Mutating a nanobody against a SleB domain protein

The target is the cell wall hydrolase SleB domain-containing protein from Pteriomorphia, possibly a single domain of it: MTTPTRPWANGAVLGWPSAMSSSEEEKTECPEYSMCFPWSHFPCNIEALTDRVTRVVFGEARGEPYLGQLAVAYTIVNRVGHAGFPNNITAVLSQKAGAKHQYETLDLPEHTANYNAAKASNSDEYKNCTQAAQSALCRTEPDPTGCAVNFCAVDPCAATDSNDWWTAVNKMKIGNHYFICLVPK

The starting binder is a nanobody, numbered sequentially along its chain: QVQLQESGGGLVQAGGSLRLSCAASGSTFDLNDMGWYRQAPGKEREQVAGILNNGLTKYADSVKGRFTISRDNDTVYLQMNSLKPEDTAVYYCAAATFWFGRRGRYEEYWGQGTQVTVSS

Predicted starting complex, target first:
Amino acid sequence: MTTPTRPWANGAVLGWPSAMSSSEEEKTECPEYSMCFPWSHFPCNIEALTDRVTRVVFGEARGEPYLGQLAVAYTIVNRVGHAGFPNNITAVLSQKAGAKHQYETLDLPEHTANYNAAKASNSDEYKNCTQAAQSALCRTEPDPTGCAVNFCAVDPCAATDSNDWWTAVNKMKIGNHYFICLVPK
Amino acid sequence: QVQLQESGGGLVQAGGSLRLSCAASGSTFDLNDMGWYRQAPGKEREQVAGILNNGLTKYADSVKGRFTISRDNDTVYLQMNSLKPEDTAVYYCAAATFWFGRRGRYEEYWGQGTQVTVSS
Repeated sequence: MTTPTRPWANGAVLGWPSAMSSSEEEKTECPEYSMCFPWSHFPCNIEALTDRVTRVVFGEARGEPYLGQLAVAYTIVNRVGHAGFPNNITAVLSQKAGAKHQYETLDLPEHTANYNAAKASNSDEYKNCTQAAQSALCRTEPDPTGCAVNFCAVDPCAATDSNDWWTAVNKMKIGNHYFICLVPK
Repeated sequence: QVQLQESGGGLVQAGGSLRLSCAASGSTFDLNDMGWYRQAPGKEREQVAGILNNGLTKYADSVKGRFTISRDNDTVYLQMNSLKPEDTAVYYCAAATFWFGRRGRYEEYWGQGTQVTVSS
């Protein structure tokens, strides 16, 4: 005879806090995973991080179909797991080559102005880019690219073929962009 | 415009050591990729070692365990130990910047080269 999880006697009420804690996801991993659990006990600037990801998706892909916006959002998340890139979202977004950001839109003040206007008006483009950003950060929708860390408007993607570190694989077109995974040479 | 300046080359006896240095100037000092290439007379240029701005390294098989690449911002070093006559070549510092996304851009830069000669 197995003792039930003891909601029984007064139940899992006695196990309630521990069951909630164990099932409340990964609160101890604050940066990326905590943004998917709004009842986290430890402060993490989740709104600011989500806003920064949304800002990039908007600037790079606001005119793209939703799947293309989601794909751009996933390039940010996929870079975190890639040996050629920084190991957290903030650093991925801040990454530069020379004086320029890896995400070009961050170098363009007019893109920031357009984003702020879209956010203030709660436009459909803003909402779609926000959903794409949240979905990628929380992995609540499948990655349409599987593994992409790069995208470009013109095939072939210039930086991919010239470097000595990475081989481009799984190229696919979504909207007006080509998405590429990078594997070790 | 980025310019690369090598130093530290020279003549050394087999089994000896040299340390090459390469400093970048004229940039914001956030180059993605830096590394060393070499070209012996009559041969194709080959990569010796590379290092990314995040510290990831790689080496040609012929130098693994003997050479160590390191980087401090936009200055790259190559410590060459247990040198062999086969290591005799002109050593070039190289750097690259690349941007992904719609910009889709790649720029590379090369130093003038420094001679390394390993005598028997």

Every structure and outcome here is a computed prediction, not a laboratory measurement.

Round 1. Mutating leucine 52 to phenylalanine in CDR2 leaves the predicted association with the target about the same. The leucine rests against target Trp165, and the larger ring also reaches target Ala83 and Trp166. The extra contact brings no evident benefit, so the starting design remains the running best.

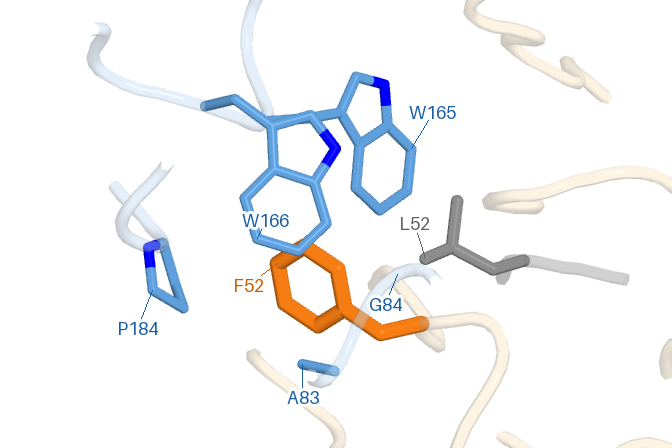
Leucine 52 to phenylalanine, with the old side chain in gray, the new one in orange, and target residues including Ala83, Trp165 and Trp166 in blue. These views use one predicted model apiece and draw its polar contacts as dashes; the description keeps to bonds found in a majority of the models.

Round 2. Mutating arginine 102 to tyrosine and glycine 104 to leucine in CDR3 is predicted to make the binder far less potent than the running best. The arginine forms a salt bridge with target Glu60 and lies against target His177, while the glycine grazes target Ala158 and Ala159. The variant has no reliable placement and is discarded. Crowding by either new side chain is possible.

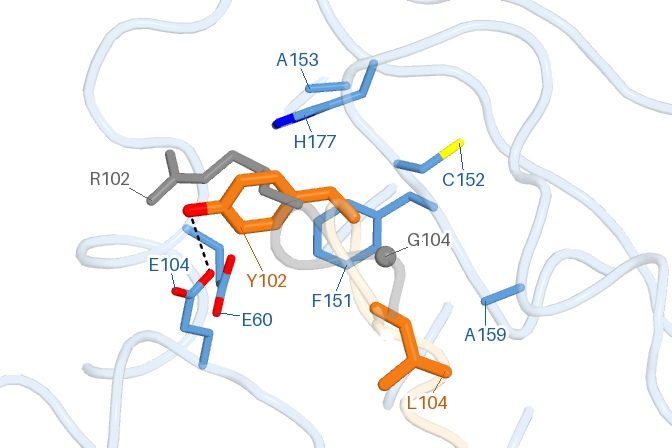
Arginine 102 to tyrosine and glycine 104 to leucine, with target Glu60, Ala159 and His177.

Round 3. With leucine 52 to proline and glycine 101 to asparagine, the modelled interaction is greatly weakened. No dependable complex emerges, and neither mutation is kept. Binder Gly101 in CDR3 hydrogen-bonds through its backbone to target Asn150 and Phe151, an approach that may leave no room for a side chain. Proline could also distort CDR2 beside target Trp165.

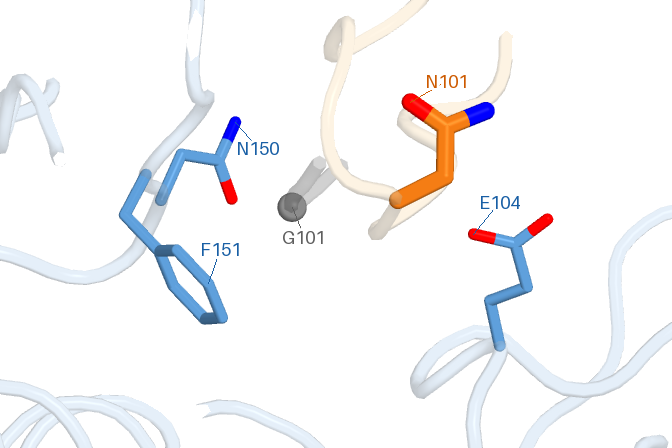
Glycine 101 to asparagine, with target Asn150 and Phe151.

Round 4. For asparagine 53 to tryptophan with arginine 102 to leucine, the computed verdict is beneficial. In CDR2, the asparagine only brushes target Gln95 and Lys96, whereas the tryptophan lies against target Phe85 and Pro86 and hydrogen-bonds to the backbone of target Gly84. Binder Leu102 gives up the salt bridge to target Glu60 but nestles against target Phe151, Cys152, Ala153 and His177. Both mutations plausibly bury nonpolar surface, though their contributions cannot be separated. This variant becomes the running best.

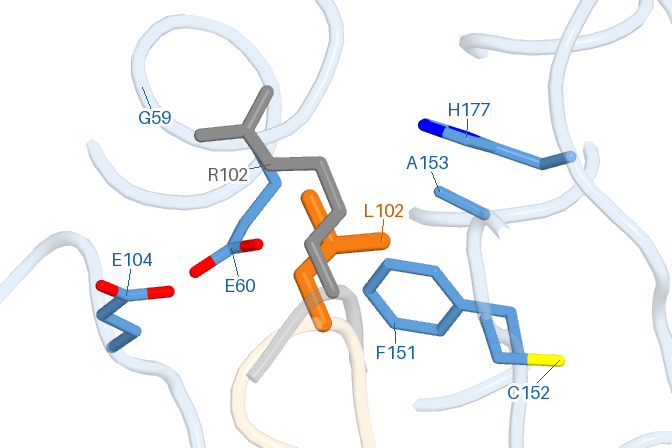
Arginine 102 to leucine, with target Glu60, Phe151, Cys152, Ala153 and His177.

Round 5. Relative to the running best, arginine 103 to leucine sharply weakens the predicted association. This CDR3 arginine contacts target Lys100, despite their shared charge, and target Glu104, and forms a salt bridge with target Asp107. Leucine retains only the contact with Glu104. A purely nonpolar side chain seems ill suited to this charged patch, and it is not kept.

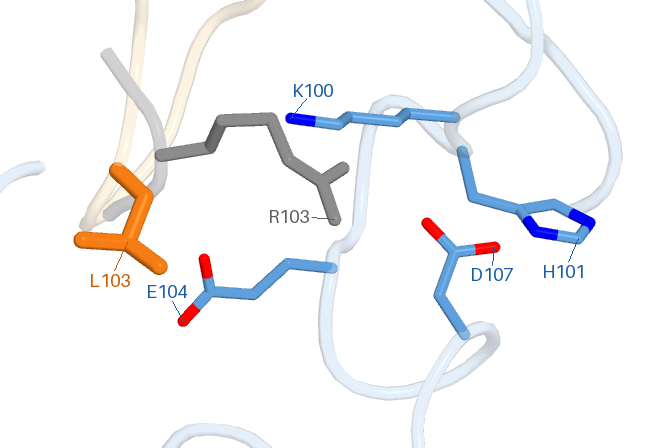
Arginine 103 to leucine, with target Lys100, Glu104 and Asp107.

Round 6. Mutating phenylalanine 29 to aspartate and arginine 103 to histidine may render the binder less potent, according to the prediction. In CDR1, Asp29 keeps the phenylalanine's contact with target Gly98 and adds a hydrogen bond between their backbones. Binder His103 hydrogen-bonds to target Glu104 but forfeits the salt bridge to target Asp107, and binder Trp99 loses its bond to the backbone of target Ala97. The losses may outweigh the gains, and the running best stands.

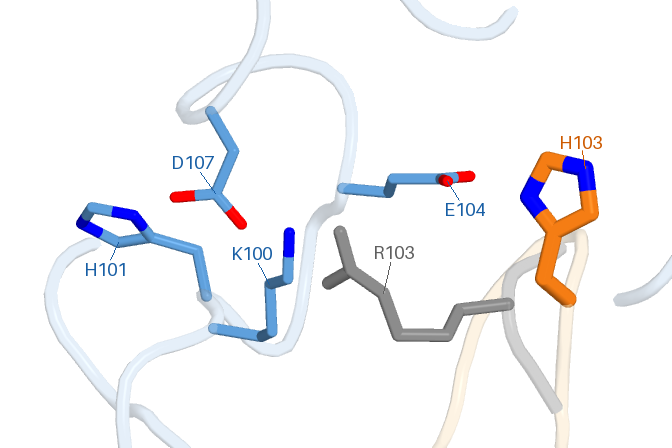
Arginine 103 to histidine, with target Lys100, Glu104 and Asp107.

Round 7. In the variant combining threonine 28 to tyrosine, phenylalanine 100 to tryptophan and glycine 101 to arginine, the predicted interaction is much weaker, with no trustworthy binding arrangement. Binder Thr28 has no consistent target contact, but binder Phe100 fits against target Phe85, Asn150 and Leu182, next to the backbone bonds of binder Gly101. Enlarging both CDR3 residues may overfill this site. All three mutations are dropped.

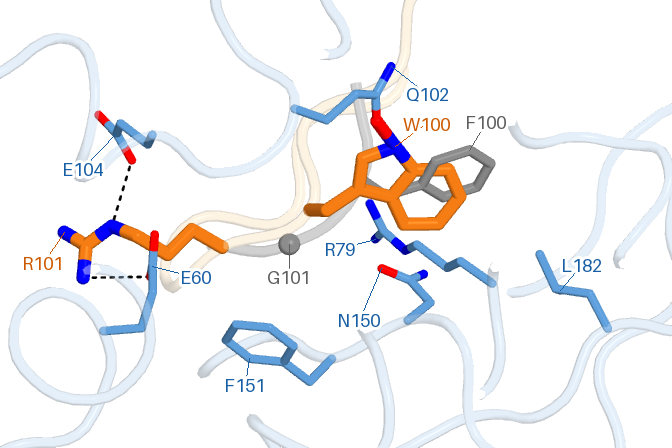
Phenylalanine 100 to tryptophan and glycine 101 to arginine, with target Asn150, Phe151 and Leu182.

Round 8. Leucine 102 to proline is predicted to be detrimental. Of the leucine's partners, target Phe151, Cys152, Ala153 and His177, proline reaches only the first. Next door, binder Arg103 moves its salt bridge from target Asp107 to Glu104. The compact, rigid ring probably covers this surface less well, and leucine stays.

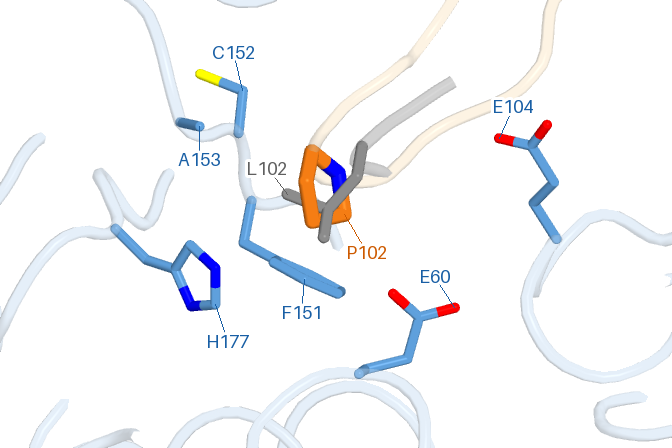
Leucine 102 to proline, with target Phe151, Cys152, Ala153 and His177.

Round 9. Mutating glycine 50 to threonine and threonine 57 to asparagine greatly weakens the modelled association relative to the running best. Both original CDR2 residues only skim target Trp165, and the variant cannot be placed with confidence. Such light contacts do not explain the result, although a branched side chain at position 50 might crowd the tryptophan. The pair is set aside.

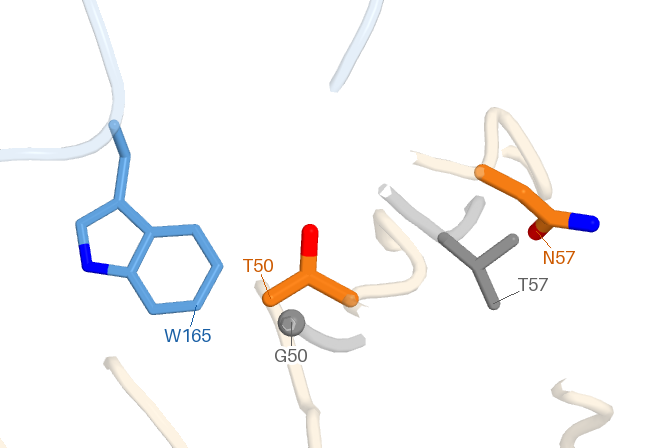
Glycine 50 to threonine and threonine 57 to asparagine, with target Trp165.

Round 10. Together, lysine 58 to histidine, phenylalanine 98 to tyrosine and arginine 103 to glutamine are expected to make the binder far less potent. Binder Lys58 in CDR2 lies on target Trp165 and hydrogen-bonds to the backbone of target Asp164, binder Phe98 in CDR3 bonds through its backbone to target Gln102, and binder Arg103 pairs with target Asp107. With three contact sites altered and no credible complex, the cause cannot be assigned. None of the mutations is kept.

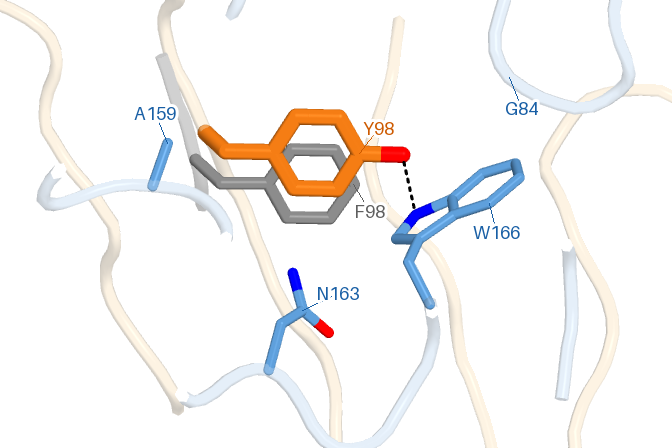
Phenylalanine 98 to tyrosine, with target Ala159, Asn163 and Trp166.

Round 11. In the phenylalanine 98 to isoleucine variant, the computed interaction is greatly weakened. The backbone hydrogen bond to target Gln102 survives, while binder Arg103 switches its salt bridge from target Asp107 to Glu104. These contacts hardly account for so large a loss. The aromatic ring may support the shape of CDR3, and it is retained.

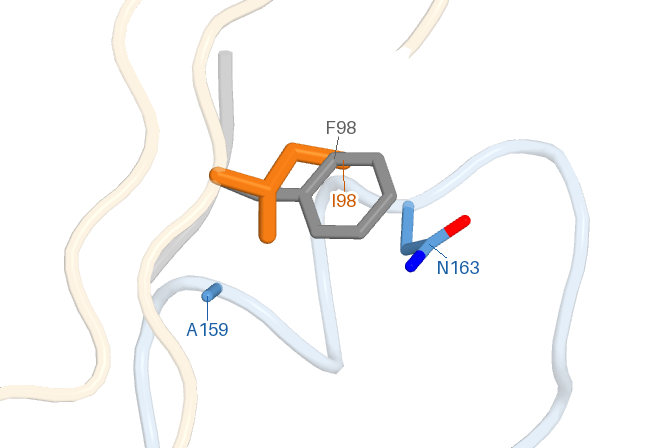
Phenylalanine 98 to isoleucine, with target Ala159 and Asn163.

Round 12. The combination of phenylalanine 29 to aspartate, threonine 97 to tyrosine and arginine 103 to histidine is predicted to be beneficial. As in round 6, binder Asp29 shares a backbone hydrogen bond with target Gly98, and binder His103 bonds to target Glu104. In CDR3, the threonine touches only target Ala97, whereas the tyrosine spans target Ala97 and Gly98. Binder Asp30 also gains contact with target Lys96 and Ala97. Only the tyrosine distinguishes this variant from that of round 6, so it accounts for the reversal, perhaps by laying its ring over a loop with little side-chain bulk. All three mutations enter the running best.

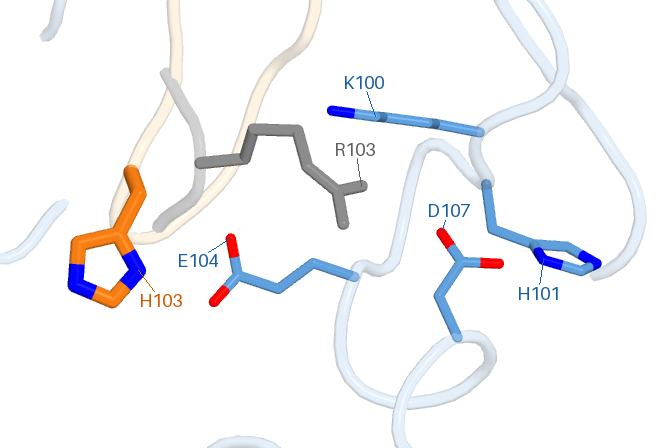
Arginine 103 to histidine, with target Lys100, His101, Glu104 and Asp107.

Round 13. Relative to the running best, phenylalanine 100 to alanine severely weakens the predicted association. Alanine still bonds through its backbone to target Gln102 and touches target Tyr103, but it cannot replace the ring's contacts with target Phe85, Asn150 and Leu182. Binder Trp99 and Gly101 also lose hydrogen bonds, to target Ala97 and Asn150 respectively. The ring appears to anchor this stretch of CDR3, and it stays.

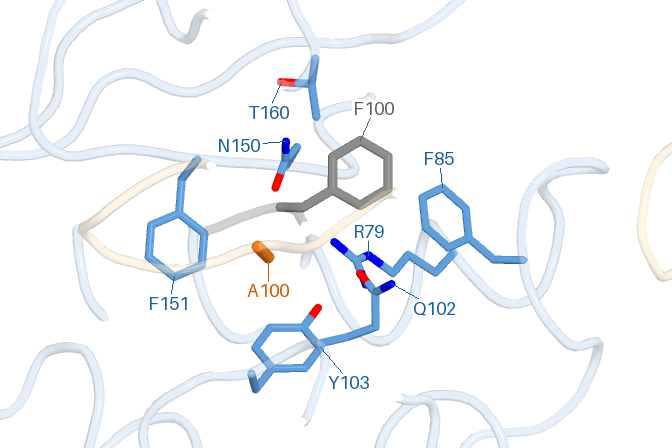
Phenylalanine 100 to alanine, with target Phe85, Gln102, Tyr103 and Asn150.

Round 14. Tyrosine 106 to lysine in CDR3 is expected to leave the binder about as potent as the running best. The tyrosine rests against target Ser162 and Asn163, while lysine instead hydrogen-bonds to the backbone of Ser162. Binder Trp99 also gains contact with target Lys100. The exchange seems roughly even, and the tyrosine is retained.

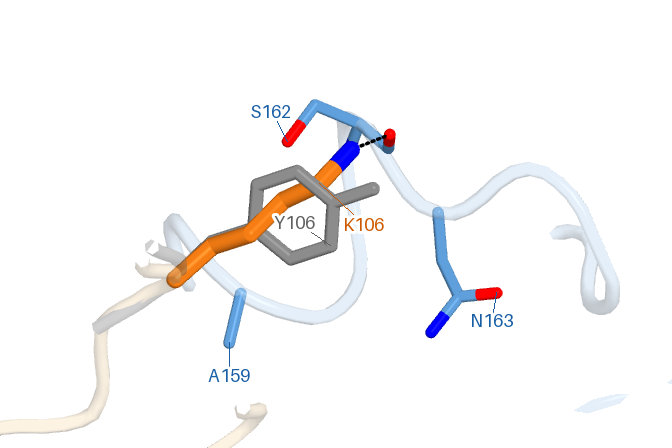
Tyrosine 106 to lysine, with target Ala159, Ser162 and Asn163.

Round 15. In the glutamate 108 to lysine variant, the modelled interaction is strengthened. The CDR3 glutamate has no lasting target contact, but lysine forms a salt bridge with target Asp164. Binder Asp29 now touches target Ala99, and binder Phe98 touches target Asn163. Binder Asp33 loses its hydrogen bond to target Trp165 and sits near the like-charged Asp164. The new charge pairing probably outweighs these costs, and this variant becomes the running best.

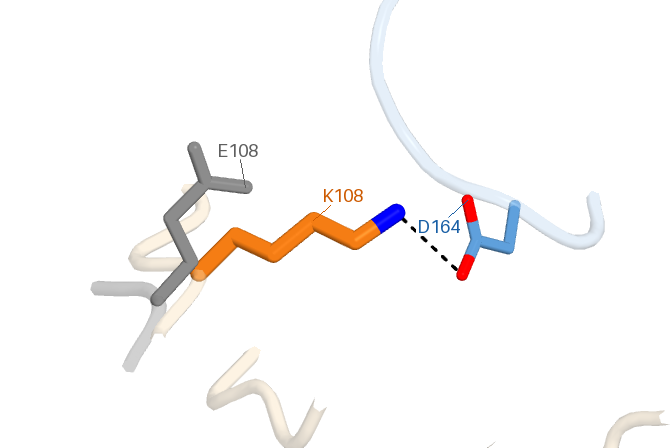
Glutamate 108 to lysine, with target Asp164.

Round 16. For aspartate 30 to glutamine with glycine 101 to valine, the computed verdict is strongly detrimental. The CDR1 aspartate contacts target Lys96 and Ala97 and bonds to the backbone of target Ala99, whereas glutamine keeps only Lys96. Binder Val101 touches target Gln102 but lacks the glycine's bonds to target Asn150 and Phe151, and the binder shifts on the target. Rounds 3 and 7 likewise suggest little room at position 101, though none of these variants changes it alone. Both mutations are dropped.

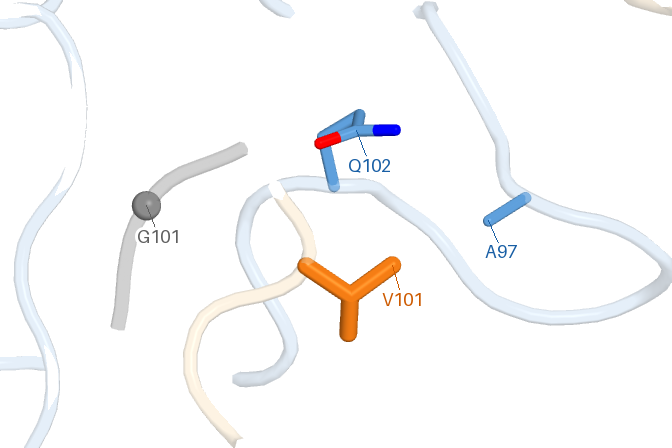
Glycine 101 to valine, with the old binder overlaid on the new pose and target Ala97 and Gln102 drawn.

Round 17. Relative to the running best, tyrosine 106 to arginine weakens the predicted association. Arginine bonds to the backbone of target Ser162 and forms a salt bridge with target Asp164, but gives up the tyrosine's contacts with target Ala159 and Asn163. Binder Asp29 and Phe100 also lose contact with target Ala99 and Gln102, respectively. Because binder Lys108 already pairs with Asp164, a second positive charge may add too little to offset these losses. Tyrosine stays.

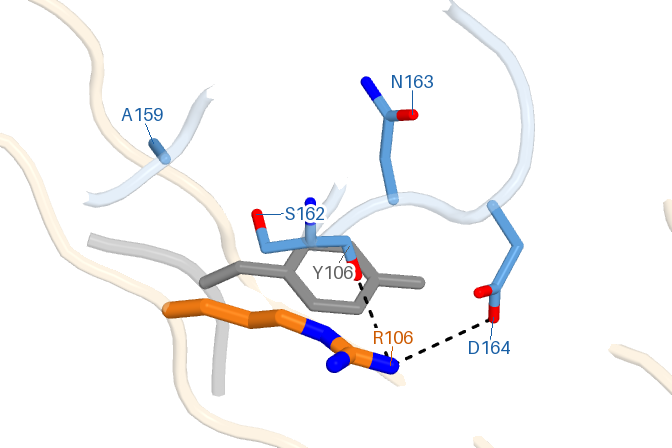
Tyrosine 106 to arginine, with target Ala159, Ser162, Asn163 and Asp164.

Round 18. Mutating glycine 50 to aspartate, phenylalanine 98 to serine and phenylalanine 100 to serine is predicted to render the binder far less potent. Binder Asp50 touches target Trp165 but brings negative charge close to target Asp164. The small serines make only glancing contacts, losing the grip of binder Phe98 on target Asn163 and Trp166 and that of binder Phe100 on target Phe85, Asn150 and Leu182. The binder shifts position. Repulsion and the missing rings may both contribute, and the variant is discarded.

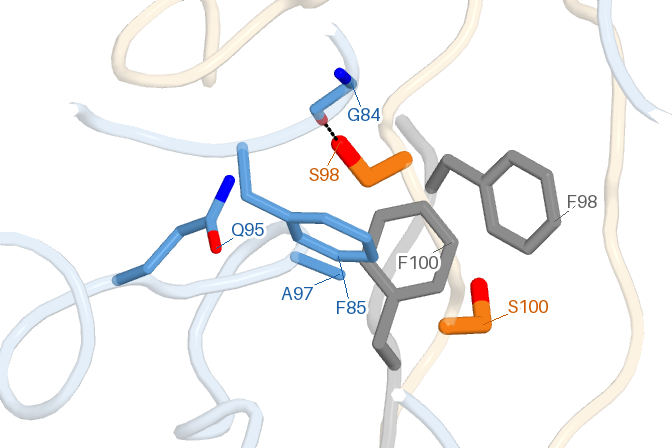
Phenylalanines 98 and 100 to serine, with the old binder overlaid on the new pose and target Phe85, Gln95 and Ala97 drawn.

The best design overall comes from round 15 and carries Asp29, Trp53, Tyr97, Leu102, His103 and Lys108. Its interface is confidently modelled, and it is predicted to bind far better than the starting nanobody.

Its sequence is: QVQLQESGGGLVQAGGSLRLSCAASGSTDDLNDMGWYRQAPGKEREQVAGILWNGLTKYADSVKGRFTISRDNDTVYLQMNSLKPEDTAVYYCAAAYFWFGLHGRYEKYWGQGTQVTVSS

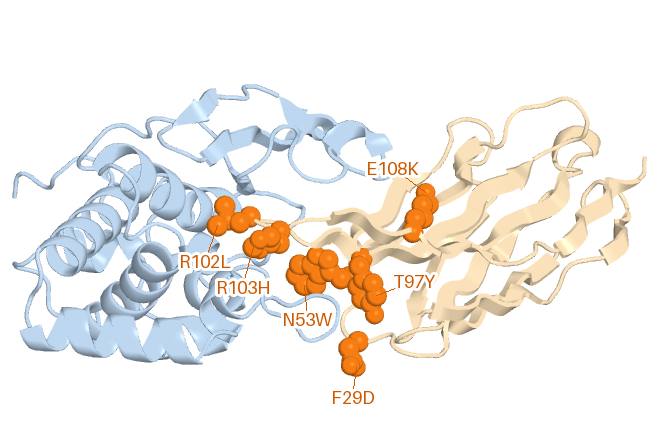
The final complex, with the target in pale blue, the binder in pale orange, and side chains that differ from the start as orange spheres.

Against this target, the predictions favor an interface carried mainly by CDR3. Binder positions 98 and 100 do best with phenylalanine, the first against target Asn163 and Trp166 and the second against target Phe85, Asn150 and Leu182. Glycine at binder position 101 allows backbone bonding to target Asn150 and Phe151, and leucine at 102 covers the adjoining surface. Binder position 103 appears to need a polar side chain able to engage target Glu104 or Asp107.

Around this core, the predictions favor binder Tyr97 over target Ala97 and Gly98, and binder Lys108 opposite target Asp164. Binder Trp53 suits target Phe85 and Pro86, although it is tested only together with Leu102. Binder Asp29 and Asp30 hold the target loop from Lys96 to Ala99, while binder Leu52, Leu56 and Lys58 surround target Trp165. Asp29 and His103 appear in an improved design only alongside Tyr97.

The predictions argue against isoleucine at binder position 98, alanine at 100, proline at 102, leucine at 103 and arginine at 106. Replacing binder Gly50 or Gly101 also looks risky, though that evidence comes entirely from combined mutations.